The target was a flavodoxin-like domain-containing protein from Methanosarcinales.

Target sequence: MTKAVIVYATFNGYTKKMAEAIGEGLMGAGIEVKSIIATKAKANDLDDADVVILGCPTYGHNLLYGMKRFLLEMEKADVKGKIGAAFGSYEWSGESVSKIDTTMRYRFSMDMVEPLRLMGAHPTGLKDSNEFGRKIADKIKIGGI

Starting minibinder: NDDDDESDEAKQIRDQRLYLAALAAVNGDDEEADAIFSGIDVSEAEIEEYIKMVKEILKFFSQ

Computed backbone of the complex, before any changes:
């Protein structure tokens, strides 16, 4: 059974809601989902994952500490070649998602889906988040996992 | 089990503040670091761990 792990950092709860909506999209496609807040996530949480999905809002033009800590923790994980995805929200600029995507793609050699960046905390963004989950599921089917 | 949602959010906020204070200290901004640390119930050992973590994070993202 294909398993996705979502690790998210959140400041005001919106990125957590995005993670929940992405998870619903994945589960709707028959994928097992585990969602973990970044401050609690460990490298071995990724051991059984076929897909790793990381989300973080932009804070001070950068990542929240929880996600920075988790990206460092990922050096202990074996994620090379796994499907990866990055998502997040922003109010002014969206550097966090780009930083996650480039780190997963180039430092961890992951097979990345196009990232999801949402400006603001609008309810319509949760529909986009659900669709993002379906997009990830489509990549799984194409990749033959 | 416990109040995971409330506990997780409070812990995240505290961790973020400790990280910012430790980052200020590493950057030589002692006044900012002291102001933040003095507002948090934190031990010297935990402060030292955050300073070490900041240095590792900075190294990681520098390549």
């Amino acid at each position: 059974m294909t398993k996705a792990v979502i690790v998210y950092a959140t400041f005001n709860g919106y990125t957590k809601k995005m993670a929940e909506a992405i998870g619903e999209g994945l589960m709707g496609a028959g994928i097992e989902v585990k969602s973990i807040i970044a401050t609690k996530a460990k490298a071995n949480d990724l051991d059984d994952a076929d897909v790793v999905i990381l989300g973080c809002p932009t804070y001070g033009h950068n990542l929240l500490y929880g996600m920075k800590r988790f990206l460092l923790e990922m050096e202990k994980a074996d994620v090379k070649g796994k499907i990866g995805a990055a998502f997040g929200s922003y109010e002014w600029s969206g550097e966090s998602v780009s930083k996650i995507d480039t780190t997963m793609r180039y430092r961890f050699s992951m097979d990345m889906v196009e990232p999801l960046r949402l400006m603001g905390a609008h309810p319509t963004g949760l529909k986009d988040s659900n669709e993002f989950g379906r997009k990830i599921a489509d990549k799984i089917k194409i990749g033959g996992i | 089990n416990d109040d995971d949602d409330e506990s997780d959010e409070a812990k995240q906020i505290r961790d973020q503040r400790l990280y910012l204070a430790a980052l200020a200290a590493v950057n030589g901004d002692d006044e900012e670091a002291d102001a933040i640390f003095s507002g948090i119930d934190v031990s010297e050992a935990e402060i030292e761990e955050y300073i070490k973590m900041v240095k590792e994070i900075l190294k990681f993202f520098s390549q």

Nothing here was measured: the structures and the binding outcomes are all predictions.

## Mutant 1: F60Y

With F60Y, predicted binding was weaker. Phe60, in the binder's third helix, had nestled among the target's Leu71, Leu72, Glu75, Thr103, Arg107 and Phe108. Tyrosine's hydroxyl may have suited that partly greasy pocket poorly, but the mutant could not be placed reliably. The starting sequence remained the working design.

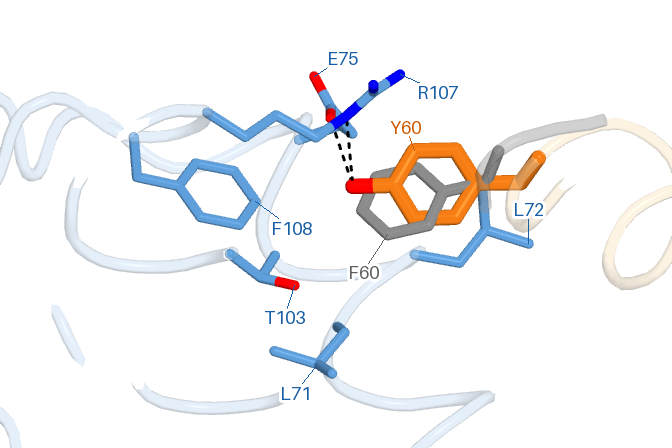
F60Y beside target Leu71, Leu72 and Phe108, with the old side chain gray, the new one orange and target residues blue. Only one of the repeated predictions is pictured each time, with dashes for its possible hydrogen bonds; some don't hold up in repeat predictions, and the text doesn't count them.

## Mutant 2: Q16M, Y19F, F60L

Together, Q16M, Y19F and F60L sent computed binding sharply down. In the binder's first helix, Gln16 had hydrogen-bonded to the backbone of target Tyr65, and Tyr19 to target Lys68. The edits removed both polar groups along with the ring at 60. No trustworthy pose emerged, and no single edit could be blamed.

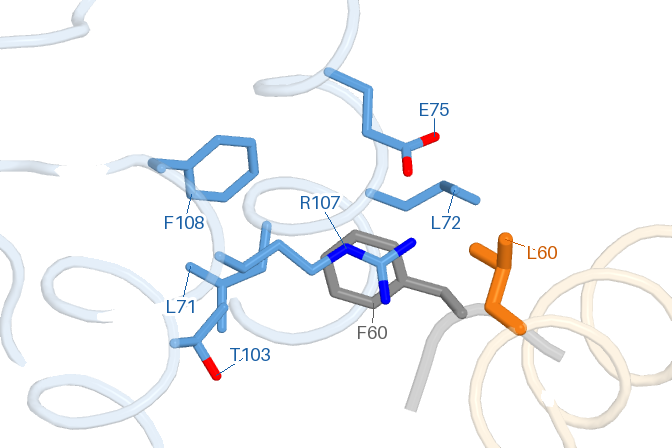
F60L, overlaid on the earlier pose, near target Leu71, Leu72 and Arg107.

## Mutant 3: Y50F

Y50F had a positive predicted effect and entered the working design. Either ring at this third-helix position rested against target Tyr65, so the hydroxyl was apparently dispensable. Binder Gln12 also gained contact with target Thr39, although neither observation firmly explained the gain.

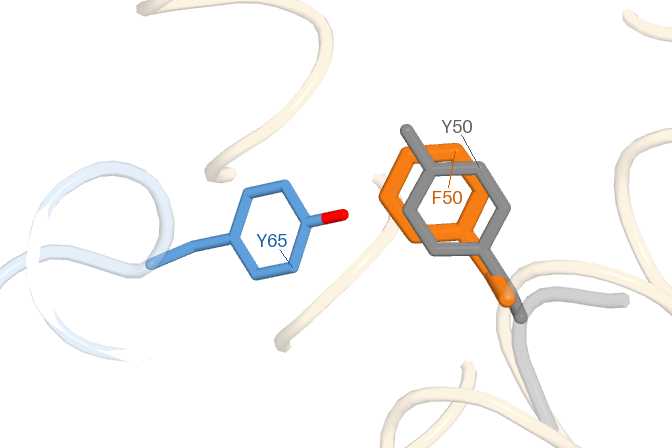
Y50F next to target Tyr65.

## Mutant 4: D5M, E9R, Y19I

The mutant carrying D5M, E9R and Y19I was expected to be a much weaker binder. The binder's Asp5, in the opening loop, and Glu9, in the first helix, had both formed salt bridges with target Lys16. Removing those acids and the Tyr19 ring could each have hurt, but there was no dependable structure to check.

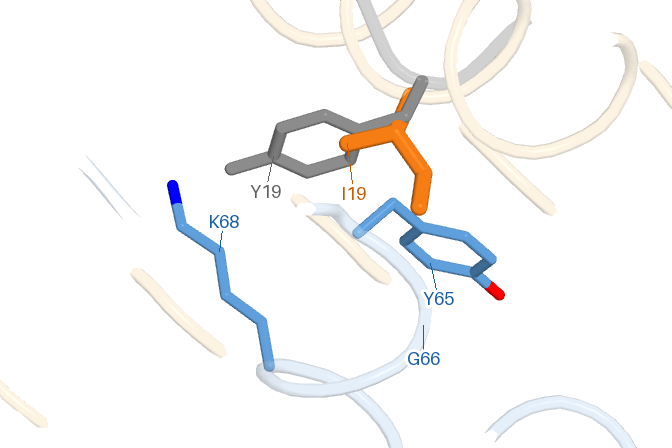
Y19I, superimposed on the earlier pose, near target Tyr65, Gly66 and Lys68.

## Mutant 5: E9D, F50Y, F61R

Computed binding went far down with E9D, F50Y and F61R. These shortened an acid, undid the earlier gain at 50, and put a charge where binder Phe61 had lain against target Leu63, Lys68, Leu71 and Lys99. Arginine seemed ill-suited to leucines and lysines, though the modelled complex was too uncertain to confirm that.

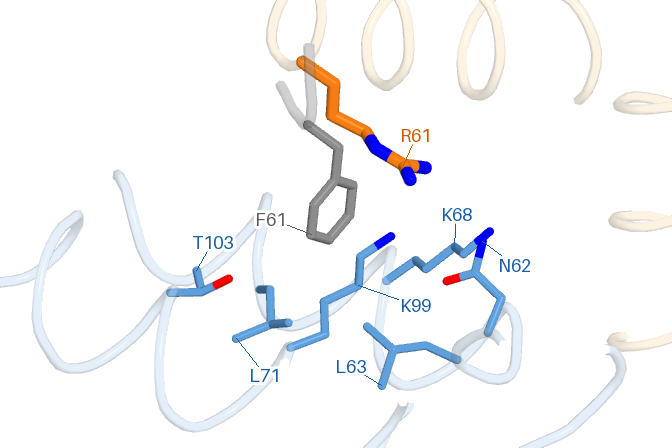
F61R, laid over the earlier pose, among target Leu63, Lys68, Leu71 and Lys99.

## Mutant 6: F60Y

F60Y came up again, now alongside Phe50, and predicted binding was much weaker. This time we had a pose to inspect. The tyrosine hydrogen-bonded to target Glu75 but gave up packing against target Leu71, Thr103 and Phe108. A new hydrogen bond apparently could not repay the loss of a snug fit.

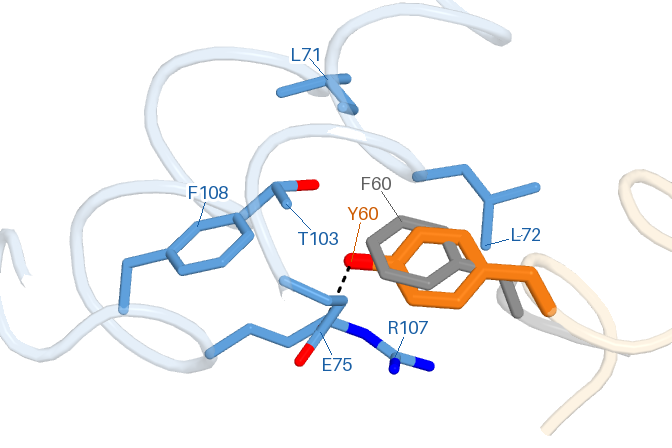
F60Y with target Leu71, Glu75, Thr103 and Phe108.

## Mutant 7: Q12E, I13R, L20E

Q12E, I13R and L20E, all in the first helix, made predicted binding stronger and were carried forward. Binder Ile13 and Leu20 had only grazed the target. Now Arg13 leaned on target Phe11 and hydrogen-bonded to its backbone, while Glu20 hydrogen-bonded to target Tyr59. Those additions plausibly outweighed the loss of binder Gln12's bond to the backbone of target Thr10, but the edits were not tested separately.

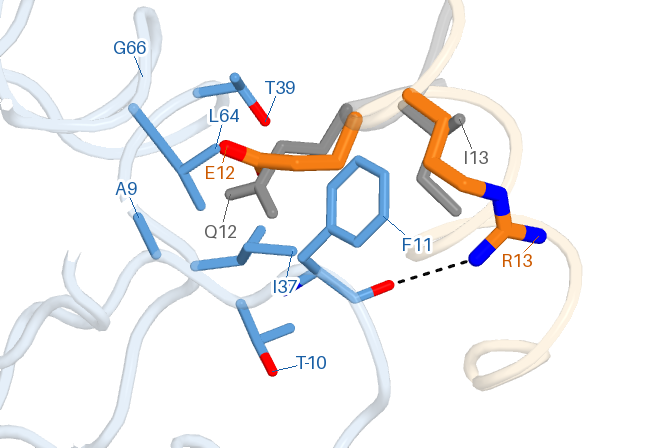
Q12E and I13R near target Thr10, Phe11, Ile37 and Thr39.

## Mutant 8: D8A, E9R, E20Q

The predicted effect of D8A, E9R and E20Q was strongly negative. The binder lost Asp8's salt bridge to target Lys40 and Glu20's hydrogen bond to target Tyr59, while Arg9 settled against target Thr10. Stripping acids from a helix near target lysines probably hurt, though each edit's share was unclear.

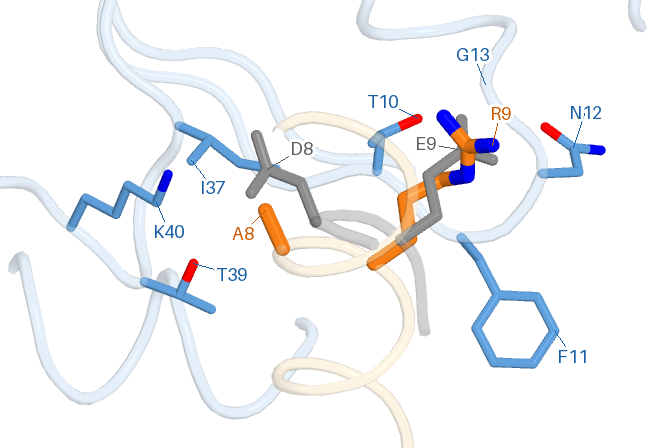
D8A and E9R near target Thr10, Ile37 and Lys40.

## Mutant 9: D5N, K11R, S43T

D5N, K11R and S43T left computed binding about level and were not kept. Binder position 5 lost its salt bridge to target Lys16, but also escaped the like charge of the target's own Glu20, so the effects may have cancelled. Binder Arg11 touched target Lys40 despite their shared charge, and loop position 43 made no lasting contact.

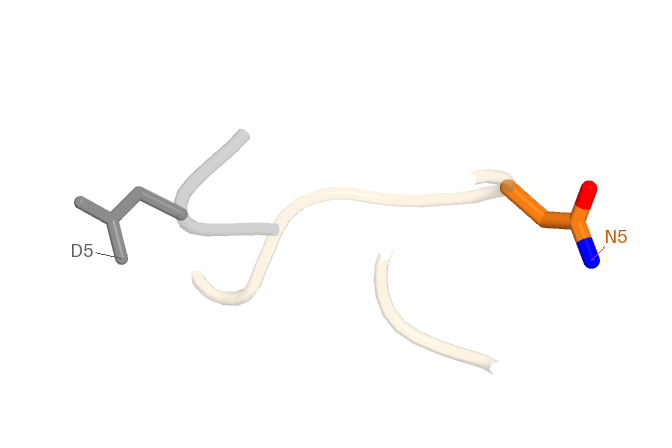
D5N, with the old binder overlaid on the new pose and no target residue close enough to draw.

## Mutant 10: D5E, R13S, Y19L

With D5E, R13S and Y19L, we got a binder expected to be far weaker. Its Glu5 kept the charge but not the bridge to target Lys16, and Ser13 lacked arginine's bond to the target's Phe11 backbone. Leu19 still met target Tyr65 but let go of Lys68. Any of these losses could have mattered.

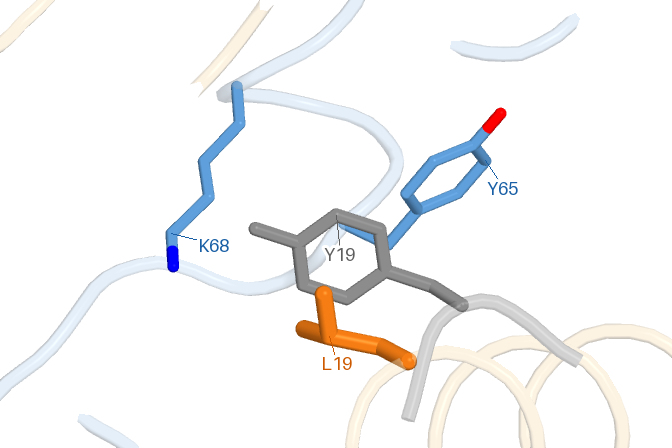
Y19L beside target Tyr65 and Lys68.

## Mutant 11: Q16L

Q16L alone drove computed binding steeply down. Leucine still touched target Tyr59, but lost glutamine's packing on target Leu64 and its hydrogen bond to the Tyr65 backbone. Binder Glu20's bond to Tyr59 went too. The amide probably held this stretch of helix in place, through a bond that a hydrocarbon side chain cannot make.

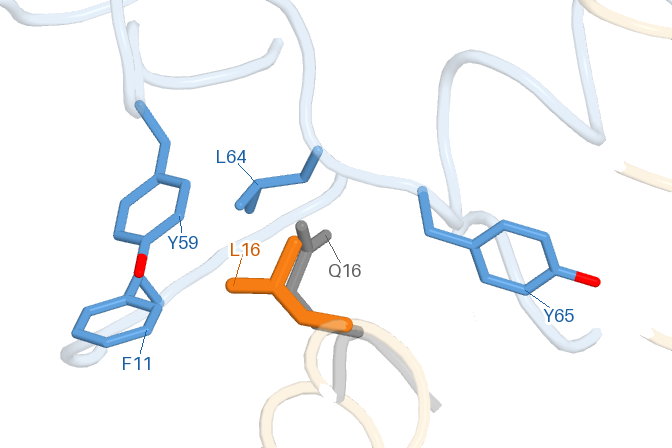
Q16L among target Phe11, Tyr59, Leu64 and Tyr65.

## Mutant 12: V54A

After V54A, predicted binding was essentially unchanged. Neither valine nor alanine at this third-helix position engaged the target consistently, which likely explained the indifference. The working design kept valine.

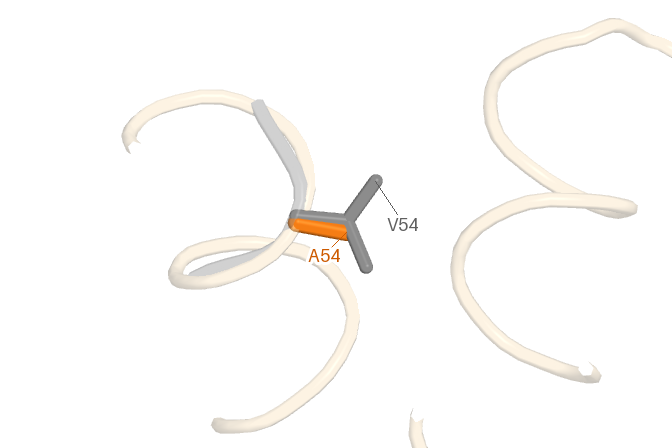
V54A, with no target residue near enough to show.

## Mutant 13: R13D, Y19F, E56Q

R13D, Y19F and E56Q had a negative predicted effect. Binder Asp13 no longer reached target Phe11. Phe19 still sat against target Tyr65 and Lys68, but had no hydroxyl to bond with the lysine. Position 56 only brushed target Leu72 either way, making the other two edits the likelier causes.

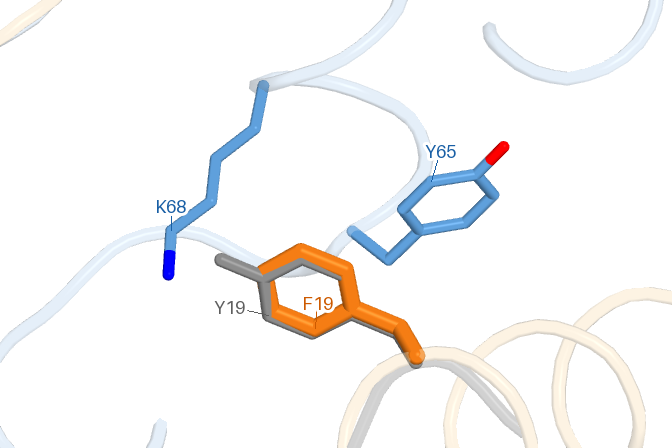
Y19F alongside target Tyr65 and Lys68.

## Mutant 14: E9L, F60S, F61L

Predicted binding was far weaker after E9L, F60S and F61L. Binder Ser60 hydrogen-bonded to target Glu75 and Arg107 but lost the ring's packing, and Leu61 no longer reached target Leu63. Leu9 gained packing on target Thr10 and Asn12, seemingly too little to offset the missing rings.

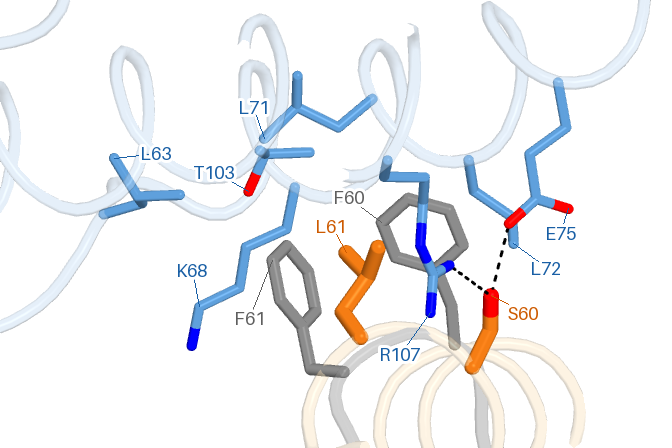
F60S and F61L near target Leu63, Leu71, Glu75 and Arg107.

## Mutant 15: F60I

On its own, F60I had a large negative predicted effect. Isoleucine kept contact only with target Leu72 and Arg107, and binder Gln63 lost its hydrogen bond to that arginine. So being hydrophobic was apparently not enough; the pocket seemed to need phenylalanine's reach and flat shape.

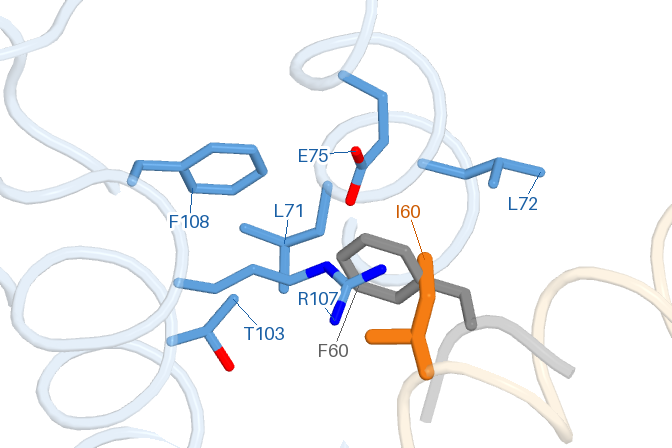
F60I with target Leu71, Leu72, Arg107 and Phe108.

## Mutant 16: K11R, D15F, V42T

K11R, D15F and V42T brought computed binding up and joined the working design. Binder Phe15 kept aspartate's contact with target Tyr65 and extended to target Thr39, to which Arg11 now hydrogen-bonded. Loop position 42 made no steady contact, and the salt bridge to target Lys16 passed from binder Asp5 to Asp8. Since K11R had appeared in a neutral mutant, the new ring was a plausible contributor, but it was never tested alone.

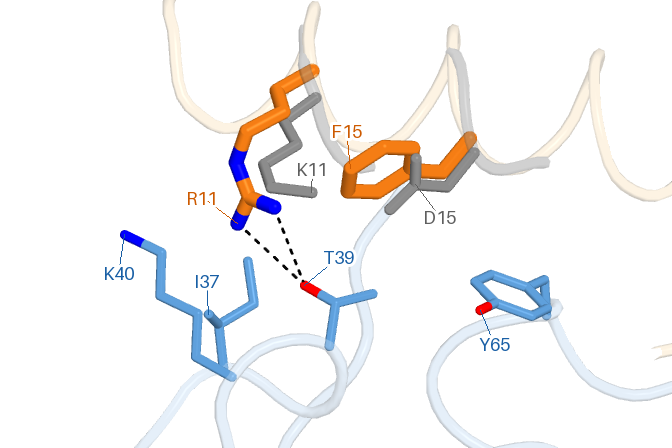
D15F and K11R near target Thr39, Lys40 and Tyr65.

## The resulting design

Mutant 16 was the best overall, carrying K11R, Q12E, I13R, D15F, L20E, V42T and Y50F. Its interface was modelled confidently, and it was expected to be a much stronger binder than the starting design.

Final sequence: NDDDDESDEARERRFQRLYEAALAAVNGDDEEADAIFSGIDTSEAEIEEFIKMVKEILKFFSQ

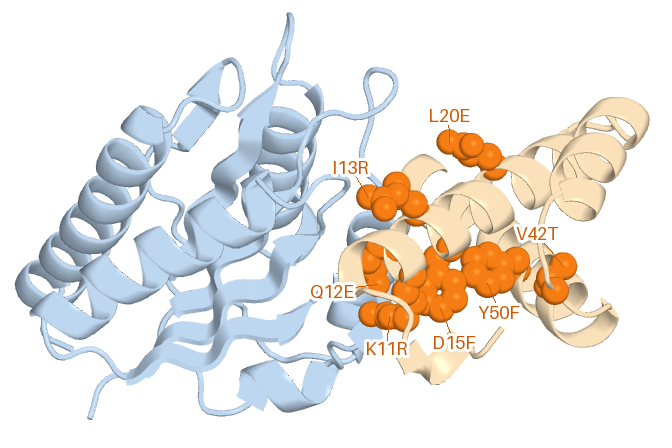
The final complex, with the target pale blue, the binder pale orange and side chains that differ from the start as orange spheres.

So what did this target want? On the binder's third helix, the predictions favored hydrophobic packing. The clearest case was Phe60, in the pocket lined by target Leu71, Leu72 and Phe108. Binder Phe61 covered neighboring target Leu63 and Lys68, while Phe50, Met53 and Ile57 gathered around target Tyr65.

On the first helix, they favored well-placed polar groups, most clearly the Gln16 amide against the target's Tyr65 backbone. Evidence from combined edits also supported Tyr19 against target Lys68, Arg13 reaching target Phe11, Glu20 bonding to target Tyr59, a ring at 15 beside target Thr39, and acids near target Lys16.

The predictions argued against tyrosine or isoleucine at binder position 60 and leucine at 16. Less certainly, because those edits came in groups, they also argued against replacing the rings at 19 and 61 or stripping the acids near the binder's N-terminus.